Side-chain swaps in an antibody against a high-potential iron-sulfur protein

The surface this antibody Fv covers on the high-potential iron-sulfur protein from Chitinibacteraceae has two parts. One is an arginine-rich stretch near the N-terminus. The other is a patch, mostly of loops, where leucine and valine lie among polar and charged residues. All structures and binding effects described here come from computation, with none measured in the laboratory.

Target: MPTRRTFLLQTLPAASLAMVLARVVRAEDPLLAESDPDAIKLSYVADASKVDKARHPSYAAGQRCDTCELYNPPANSATGACSLIKGKQVAGAGWCDQYVP

Starting design: VH: EVQLVESGGGLVQPGGSLRLSCAASGFNLGNFAMNWVRQAPGKGLEWVGEIRDWDDDDTTHYAESVKGRFTISRDDSKNSLYLQMNSLKTEDTAVYYCAREFTTYTPSGIPSIHYDPWGQGTTVTVSS VL: DIVMTQTPLSLSVTPGQPASISCKSSQSLLYGGVKTYLNWVLQKPGQSPQRLIYEASKRAKGVPDRFSGSGSGTDFTLKISRVEAEDVGVYYCMQSLESLTFGQGTKLEIK

Structure prediction before any mutation:
């Protein structure tokens, strides 16, 4: 993405448009497994009610992927995109330790 | 919750060096691009530079006014961002803020870009 | 660099009255015909900047609906429909199309 970029032009101090577009998750993309290295890195769980609060004291009730600013669902879907995950969907009922309210 | 705290500011002579730190809590710095922004006394905000997330190989970019003198780095084990400032000039006197950059997606696939949170700042004074 | 120009640089408003701040960019902030990378941030006295408006017109989470942004291309406006005491501070427009640049700031005061 030419975030920060000159555009249309071409002087890109930030990620290129191609890199930004590669982060767009499609409805047919697979659901992120909790065992996936990307999920482990984020402490992702597919069901927020199963968060280990002793290990994640920052967790609070109501924090879910579908209330996170990084979440972008397809219409009428229990799964959606997360800005931190390439090529996979996350559960709307899920949670990770990078939650953005 | 999520928080950024800058430290390491102080008084330094022209030509000197100083290292600023920005400690993050509530999130992992490496997942986000991070920015340094400064504010000279009585002046507005001026961007200093950025470090991209680890997916973009921690690529850095700098404002022309600091290029070659300032270096941004990140230490994931301490969840901290650093600004190494060398060859300091009086015009580098400012409050220095760090800010997290994150994106959100829209149906078009072109992201929205946000800068939140910002730290509370640390003051650098470059004076004889 | 994209130059951002704000007017006025200072604004004194009676509580309950509207306020309006203009921002002009030296080149279009529209990307791909779809997104405008113009943001507004507020720096309250003694505090760090906080986001207000993104994409020229969208309010960040938690921002009261008395704040609205408008404009496209190179000309942008931030409006506050009824100024309250907590709105005091310096308002900056900034572009995120490329390396960040900011307007000079508009200091809002209550008279």
């Amino acid at each position: 993405m030419p975030t920060r970029r000159t555009f249309l032009l071409q002087t890109l101090p930030a990620a290129s448009l191609a890199m930004v577009l590669a982060r767009v998750v499609r409805a047919e993309d697979p659901l992120l497994a909790e065992s996936d290295p990307d999920a482990i890195k984020l402490s992702y769980v597919a069901d927020a009610s199963k968060v280990d609060k002793a290990r994640h004291p920052s967790y609070a009730a109501g924090q879910r992927c579908d209330t996170c600013e990084l979440y972008n669902p397809p219409a009428n879907s229990a799964t959606g995109a997360c800005s931190l995950i390439k090529g996979k969907q996350v559960a709307g009922a899920g949670w990770c330790d990078q939650y953005v309210p | 919750e999520v928080q950024l705290v800058e430290s390491g500011g102080g008084l330094v002579q022209p030509g000197g060096s100083l290292r600023l730190s920005c400690a993050a809590s509530g999130f992992n710095l490496g997942n986000f691009a991070m920015n340094w922004v400064r504010q000279a006394p009585g002046k507005g905000l001026e961007w200093v530079g950025e470090i991209r997330d680890w997916d973009d190989d921690d690529t850095t970019h700098y404002a022309e006014s600091v290029k070659g003198r300032f270096t941004i780095s990140r230490d994931d084990s301490k969840n901290s961002l650093y600004l190494q400032m060398n060859s300091l000039k009086t015009e580098d006197t400012a409050v220095y803020y760090c800010a997290r950059e994150f994106t959100t997606y829209t149906p078009s696939g072109i992201p929205s870009i946000h800068y939140d949170p910002w730290g509370q700042g640390t003051t650098v004074t470059v004076s004889s | 660099d994209i130059v951002m120009t704000q007017t006025p640089l200072s604004l004194s408003v009676t509580p309950g009255q509207p306020a309006s701040i203009s921002c002009k960019s030296s080149q279009s902030l529209l990307y791909g015909g779809v997104k405008t990378y113009l943001n507004w941030v507020l720096q309250k006295p003694g505090q760090s900047p906080q986001r207000l408006i993104y994409e020229a017109s969208k309010r960040a989470k938690g921002v009261p609906d008395r704040f609205s942004g408008s404009g496209s291309g190179t000309d942008f406006t931030l409006k506050i429909s009824r100024v309250e005491a907590e709105d005091v501070g310096v308002y900056y427009c900034m572009q995120s199309l490329e390396s960040l640049t900011f307007g000079q700031g508009t200091k809002l005061e209550i008279k």

Numbering is sequential along each chain. Binder residues are marked VH or VL, and unmarked residues belong to the target. Each round alters the template, the best design so far.

Round 1 swaps N to Y at position 28 of VH, where asparagine rests against Q98 and shares a backbone hydrogen bond with it. The swap is predicted to diminish binding. No reliable pose emerges, so crowding by the ring is only a guess.

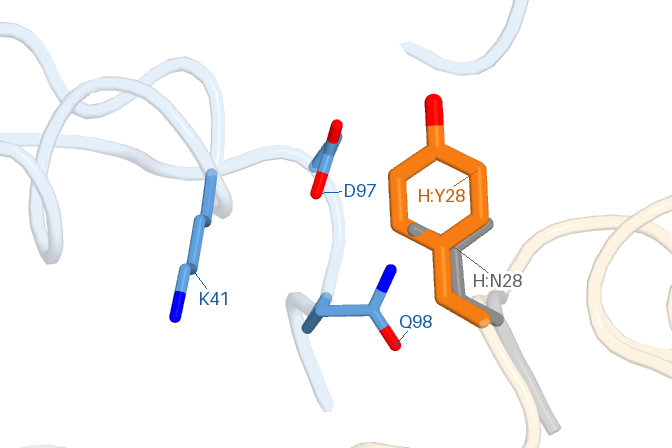
VH N to Y at position 28, with the old side chain gray, the new one orange, and target K41, D97 and Q98 blue. These views use one predicted model apiece and draw its polar contacts as dashes; the description keeps to bonds found in a majority of the models.

Round 2 pairs F to N at position 102 of VH with E to I at position 98 of VL. The phenylalanine touches E69, L70 and V100, and the glutamate touches R5. Predicted binding diminishes sharply, and the binder cannot be placed reliably. Lost aromatic packing is plausible, but either swap could be responsible.

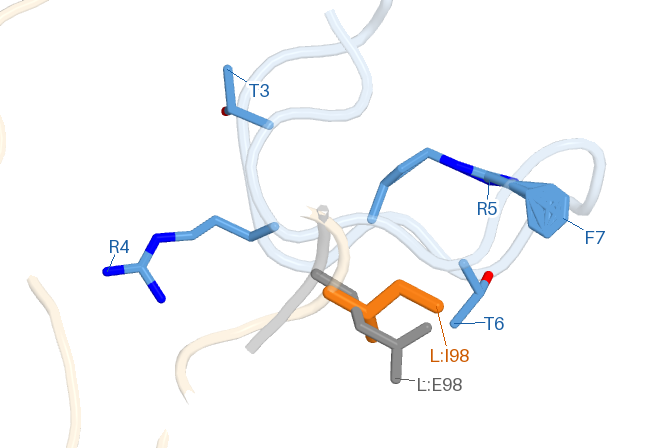
VL E to I at position 98, overlaid on the earlier pose near R4, R5 and T6.

Round 3 swaps N to D at position 35 of VH, which has no lasting target contact. Binding is predicted to stay about level. The aspartate finds no partner either, although VL Y31 picks up F7.

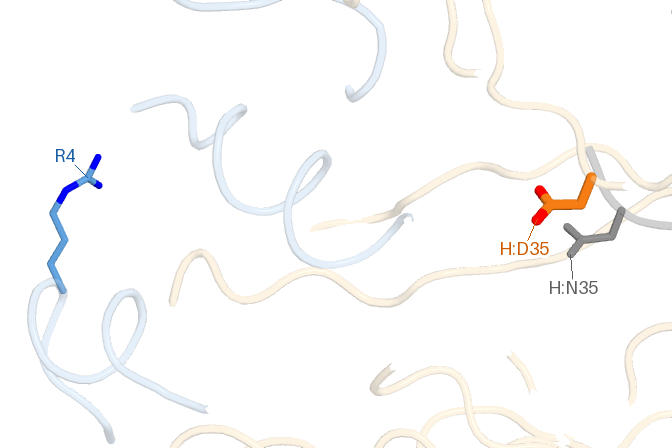
VH N to D at position 35, with R4.

Round 4 swaps Y to H at position 115 of VH, where tyrosine grazes R4. Predicted binding hardly changes. The pose shifts and histidine makes no consistent contact, suggesting there is little to lose here in this template.

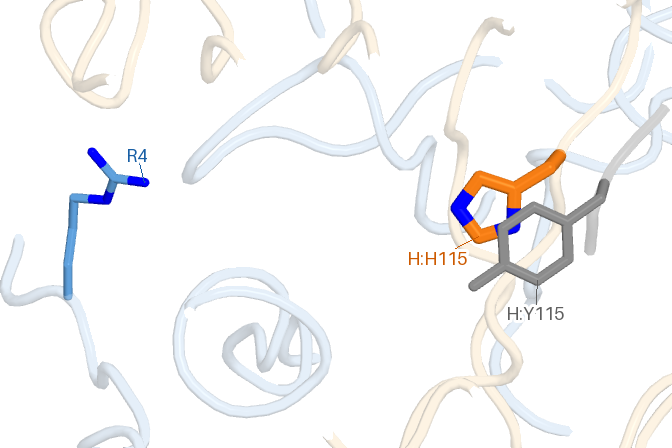
VH Y to H at position 115, with R4.

Round 5 swaps N to W at position 31 of VH, a CDR-H1 site that hydrogen-bonds to Q98. This is predicted to boost binding, and the variant becomes the template. Tryptophan lies across K41, L42, L84 and Q98, while VH F32 trades L84 for V100. The broad ring probably buries enough leucine and lysine hydrocarbon to repay the lost hydrogen bond.

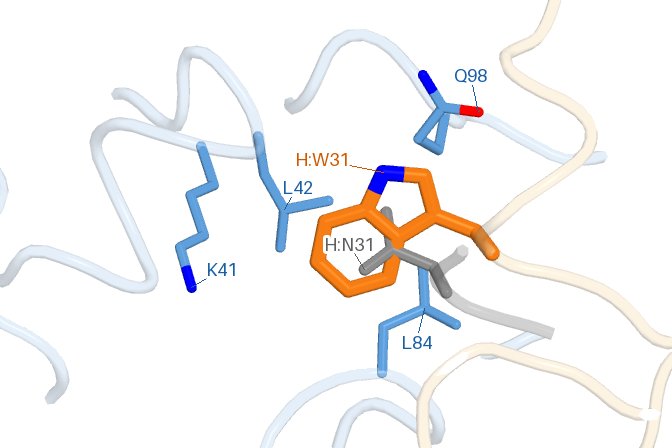
VH N to W at position 31, with K41, L42, L84 and Q98.

Round 6 swaps P to E at position 111 of VH, a CDR-H3 site now without a stable contact. Modelled binding is essentially unchanged. In a shifted pose, glutamate forms a salt bridge with R5, but VH R52 also nears that arginine, and their repulsion may offset the gain.

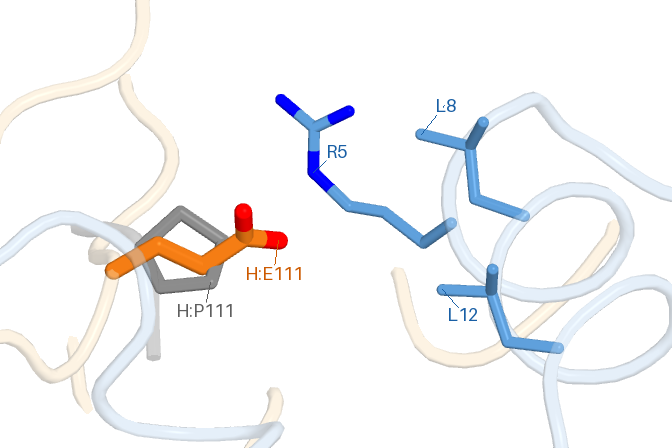
VH P to E at position 111, with R5, L8 and L12.

Round 7 replaces the same unengaged proline, swapping P to V at position 111 of VH. Little change in binding is predicted. The pose moves and valine meets V20, apparently too modest a contact to matter. Proline stays.

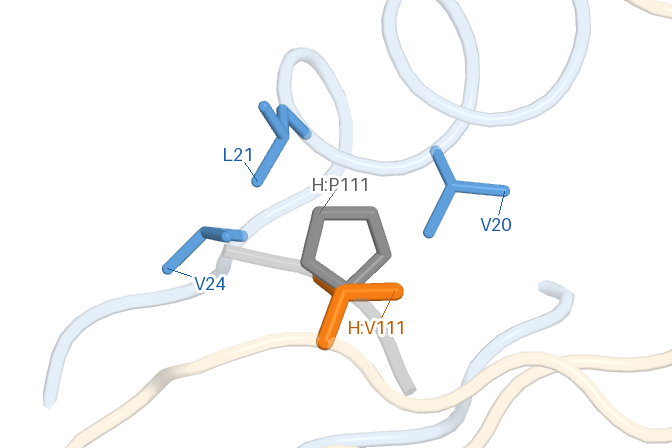
VH P to V at position 111, with the old binder overlaid on the new pose near V20, L21 and V24.

Round 8 swaps I to Y at position 113 of VH, where isoleucine has no regular target partner. The prediction is a boost in binding, so tyrosine joins the template. It lies against R5 in an altered pose that also brings VL Y31 and VL Y37 onto L8. Aromatic rings suit the flat, charged end of arginine, which may help seat the N-terminal stretch.

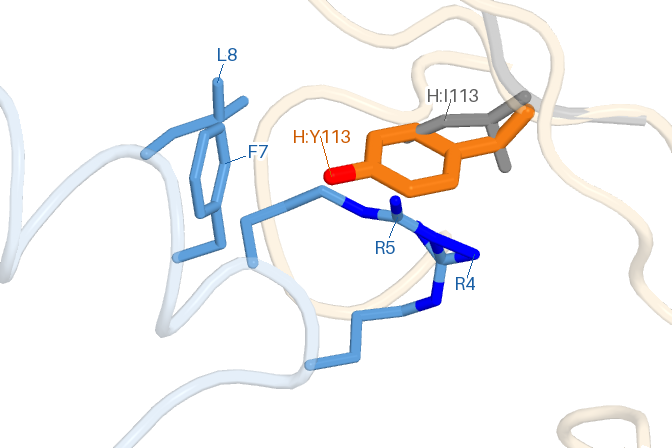
VH I to Y at position 113, with R4, R5, F7 and L8.

Round 9 makes two VH swaps, W to D at position 54 and Y to I at position 113. The tryptophan touches L84 and K86, and the tyrosine touches R5. Together the swaps are predicted to diminish binding. Aspartate holds no contact, isoleucine meets L17 in a changed pose, and VL Y37 leaves L8. Undoing round 8 could be explanation enough.

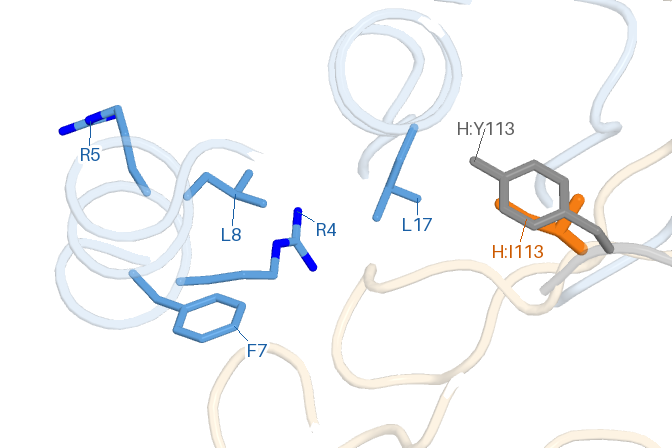
VH Y to I at position 113, with R5, L8 and L17.

Round 10 swaps N to T at position 28 of VH, beside Q98. Predicted binding holds steady, and the template keeps asparagine. Threonine preserves the backbone hydrogen bond and replaces packing with further hydrogen bonding to Q98, seemingly an even trade.

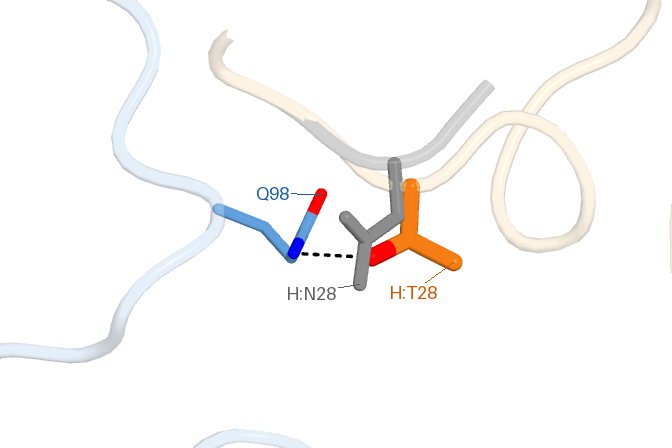
VH N to T at position 28, with Q98.

Round 11 swaps W to I at position 31 and Y to I at position 113, both in VH. The first ring covers K41, L42, L84 and Q98, and the second meets R5. Binding is predicted to diminish. As the pose shifts, VH I31 retains the leucines and Q98 but misses K41, and VH I113 turns to L17. Both lost rings may contribute.

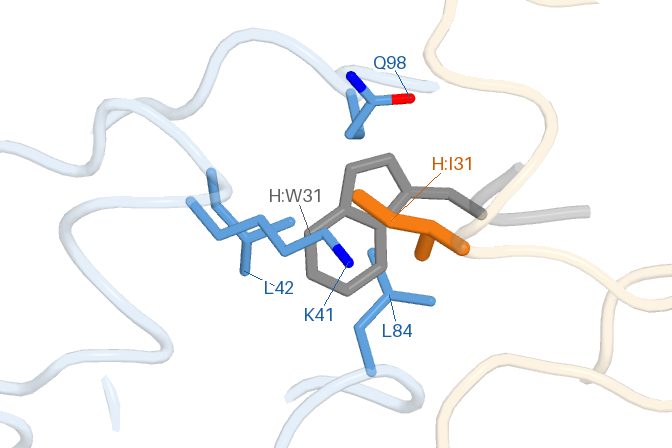
VH W to I at position 31, with K41, L42, L84 and Q98.

Round 12 combines W to D at position 31 with S to D at position 108, both in VH. The tryptophan covers the patch around L42, while the serine brushes L21 and V24. The pair is predicted to diminish binding greatly. VH D31 forms a salt bridge with K41 but loses the packing, and VH D108 skims V20 and V24. Charge near hydrocarbon may be costly at either site.

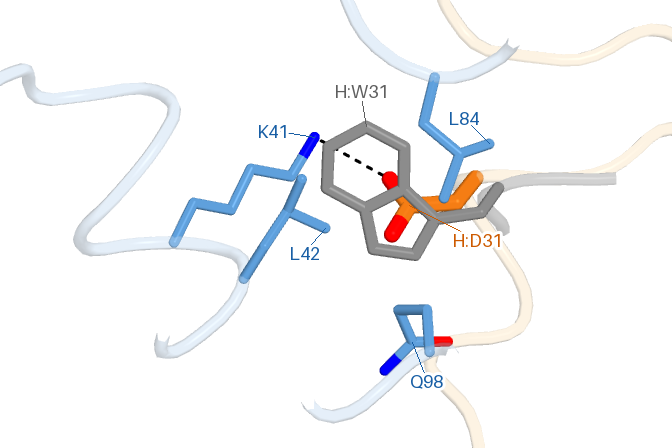
VH W to D at position 31, with K41, L42, L84 and Q98.

Round 13 swaps F to L at position 32 of VH, whose ring rests on V100. Computed binding diminishes steeply. Leucine only grazes L84 and Q98, VH W31 loses L84, and VH T106 loses its backbone hydrogen bond to N72. The phenylalanine therefore seems to support contacts beyond its own.

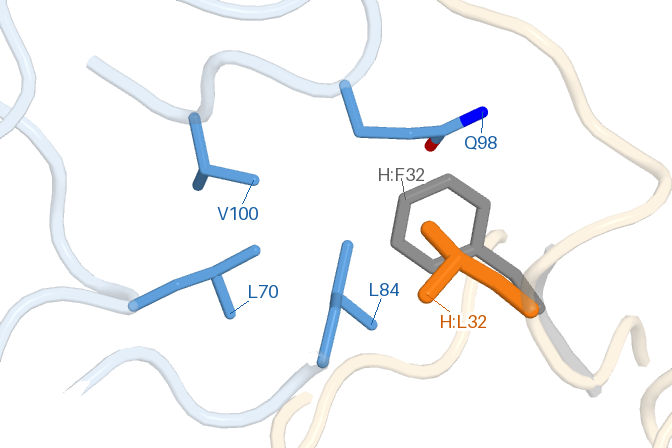
VH F to L at position 32, with L70, L84, Q98 and V100.

Round 14 swaps Y to L at position 113 of VH, next to R5. This is expected to diminish binding. Leucine settles against V20 in a shifted pose, and VL Y31 and VL Y37 both release L8. Hydrophobic bulk alone appears unable to replace tyrosine.

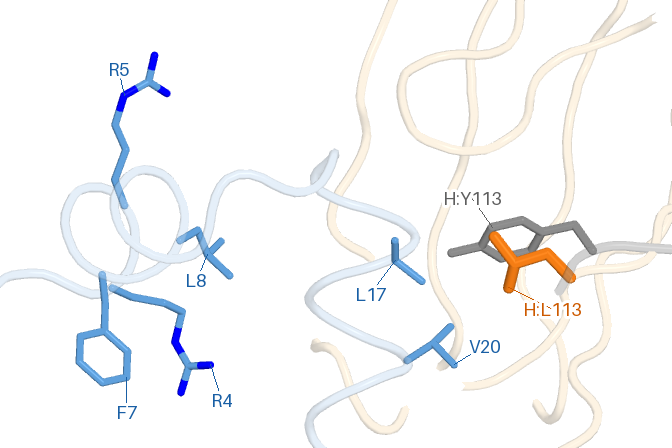
VH Y to L at position 113, with R5, L8, L17 and V20.

Round 15 pairs W to E at position 54 of VH with G to N at position 32 of VL. The tryptophan touches L84 and K86, while the glycine has no settled contact. Predicted binding remains much the same, and neither swap is kept. The pose shifts and neither new residue engages the target, suggesting that this tryptophan is dispensable.

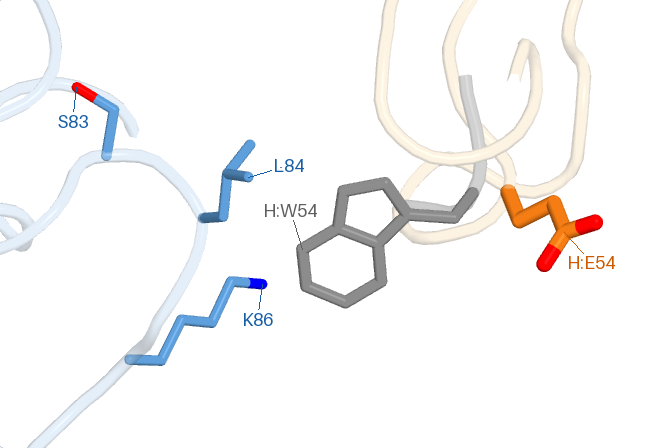
VH W to E at position 54, with S83, L84 and K86.

Round 16 swaps W to N at position 31 of VH, taking the ring off K41, L42, L84 and Q98. Diminished binding is predicted. Asparagine touches and hydrogen-bonds to Q98 alone, supporting the idea that broad coverage matters here.

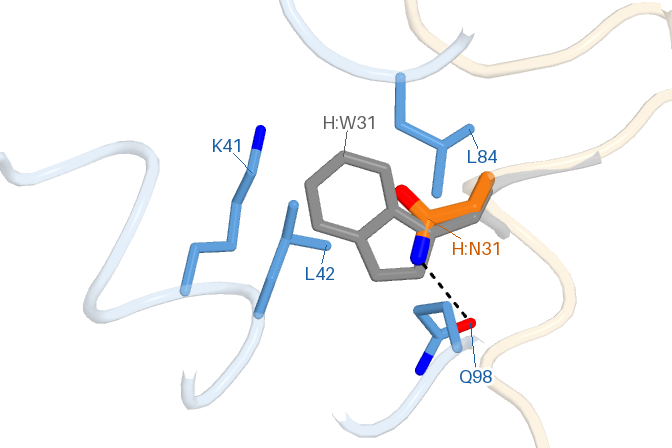
VH W to N at position 31, with K41, L42, L84 and Q98.

Round 17 swaps N to T at position 28 and T to S at position 106, both in VH. These sites make backbone hydrogen bonds to Q98 and N72, respectively. The combination is predicted to boost binding and becomes the template. Both bonds persist, and VH T28 adds hydrogen bonding to Q98. Since that swap alone is neutral in round 10, the serine or the pairing likely matters, though the contacts do not show why.

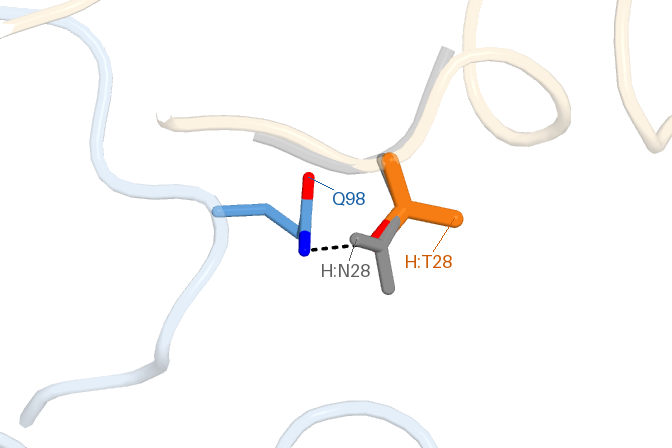
VH N to T at position 28, with Q98.

Round 18 swaps W to N at position 31 and Y to I at position 113, the VH sites facing the L42 patch and R5. Predicted binding is greatly diminished. In a shifted pose, asparagine reaches L84 and Q98 but not K41 or L42, and VH F32 loses V100. Isoleucine still touches R5, so contact with that arginine does not by itself seem sufficient.

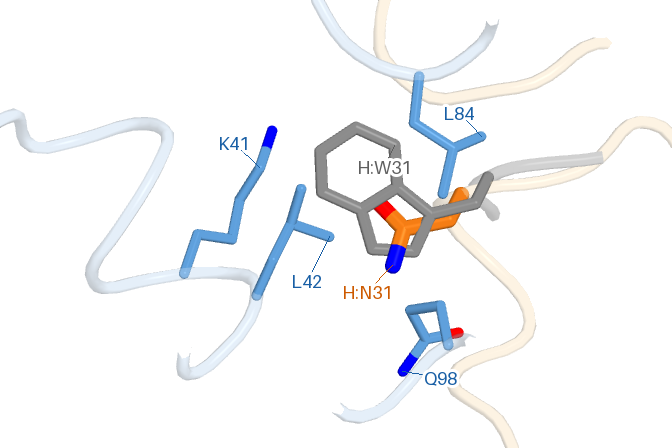
VH W to N at position 31, with K41, L42, L84 and Q98.

The best design overall is the template from round 17, carrying VH T28, VH W31, VH S106 and VH Y113. Together these swaps are predicted to boost binding greatly over the start, with moderate confidence in the modelled interface.

Final design: VH: EVQLVESGGGLVQPGGSLRLSCAASGFTLGWFAMNWVRQAPGKGLEWVGEIRDWDDDDTTHYAESVKGRFTISRDDSKNSLYLQMNSLKTEDTAVYYCAREFTTYSPSGIPSYHYDPWGQGTTVTVSS VL: DIVMTQTPLSLSVTPGQPASISCKSSQSLLYGGVKTYLNWVLQKPGQSPQRLIYEASKRAKGVPDRFSGSGSGTDFTLKISRVEAEDVGVYYCMQSLESLTFGQGTKLEIK

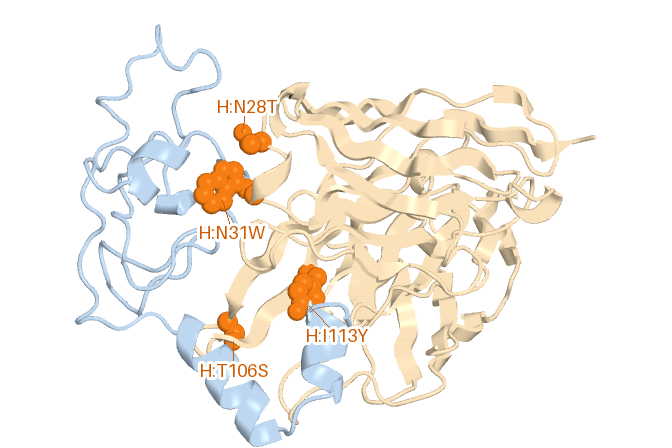
The final complex, with the target pale blue, the binder pale orange, and side chains that differ from the start as orange spheres.

The predictions favor aromatic side chains on both parts of this surface: tryptophan at VH 31 over K41, L42, L84 and Q98, phenylalanine at VH 32 against V100, and tyrosine at VH 113 against R5. VH F102 covers E69, L70 and V100, though it is never swapped alone. Small hydroxyl residues, threonine at VH 28 and serine at VH 106, are favored together near Q98 and N72. The final model also pairs opposite charges, untested by swaps: VH E50 and VH E101 with R5, VH D55 with R23 and K86, and VL R51 with E69.

The predictions argue against tyrosine at VH 28 and against smaller replacements for the rings at VH 31, 32 and 113. On this target, they favor keeping broad aromatic packing over adding a new salt bridge.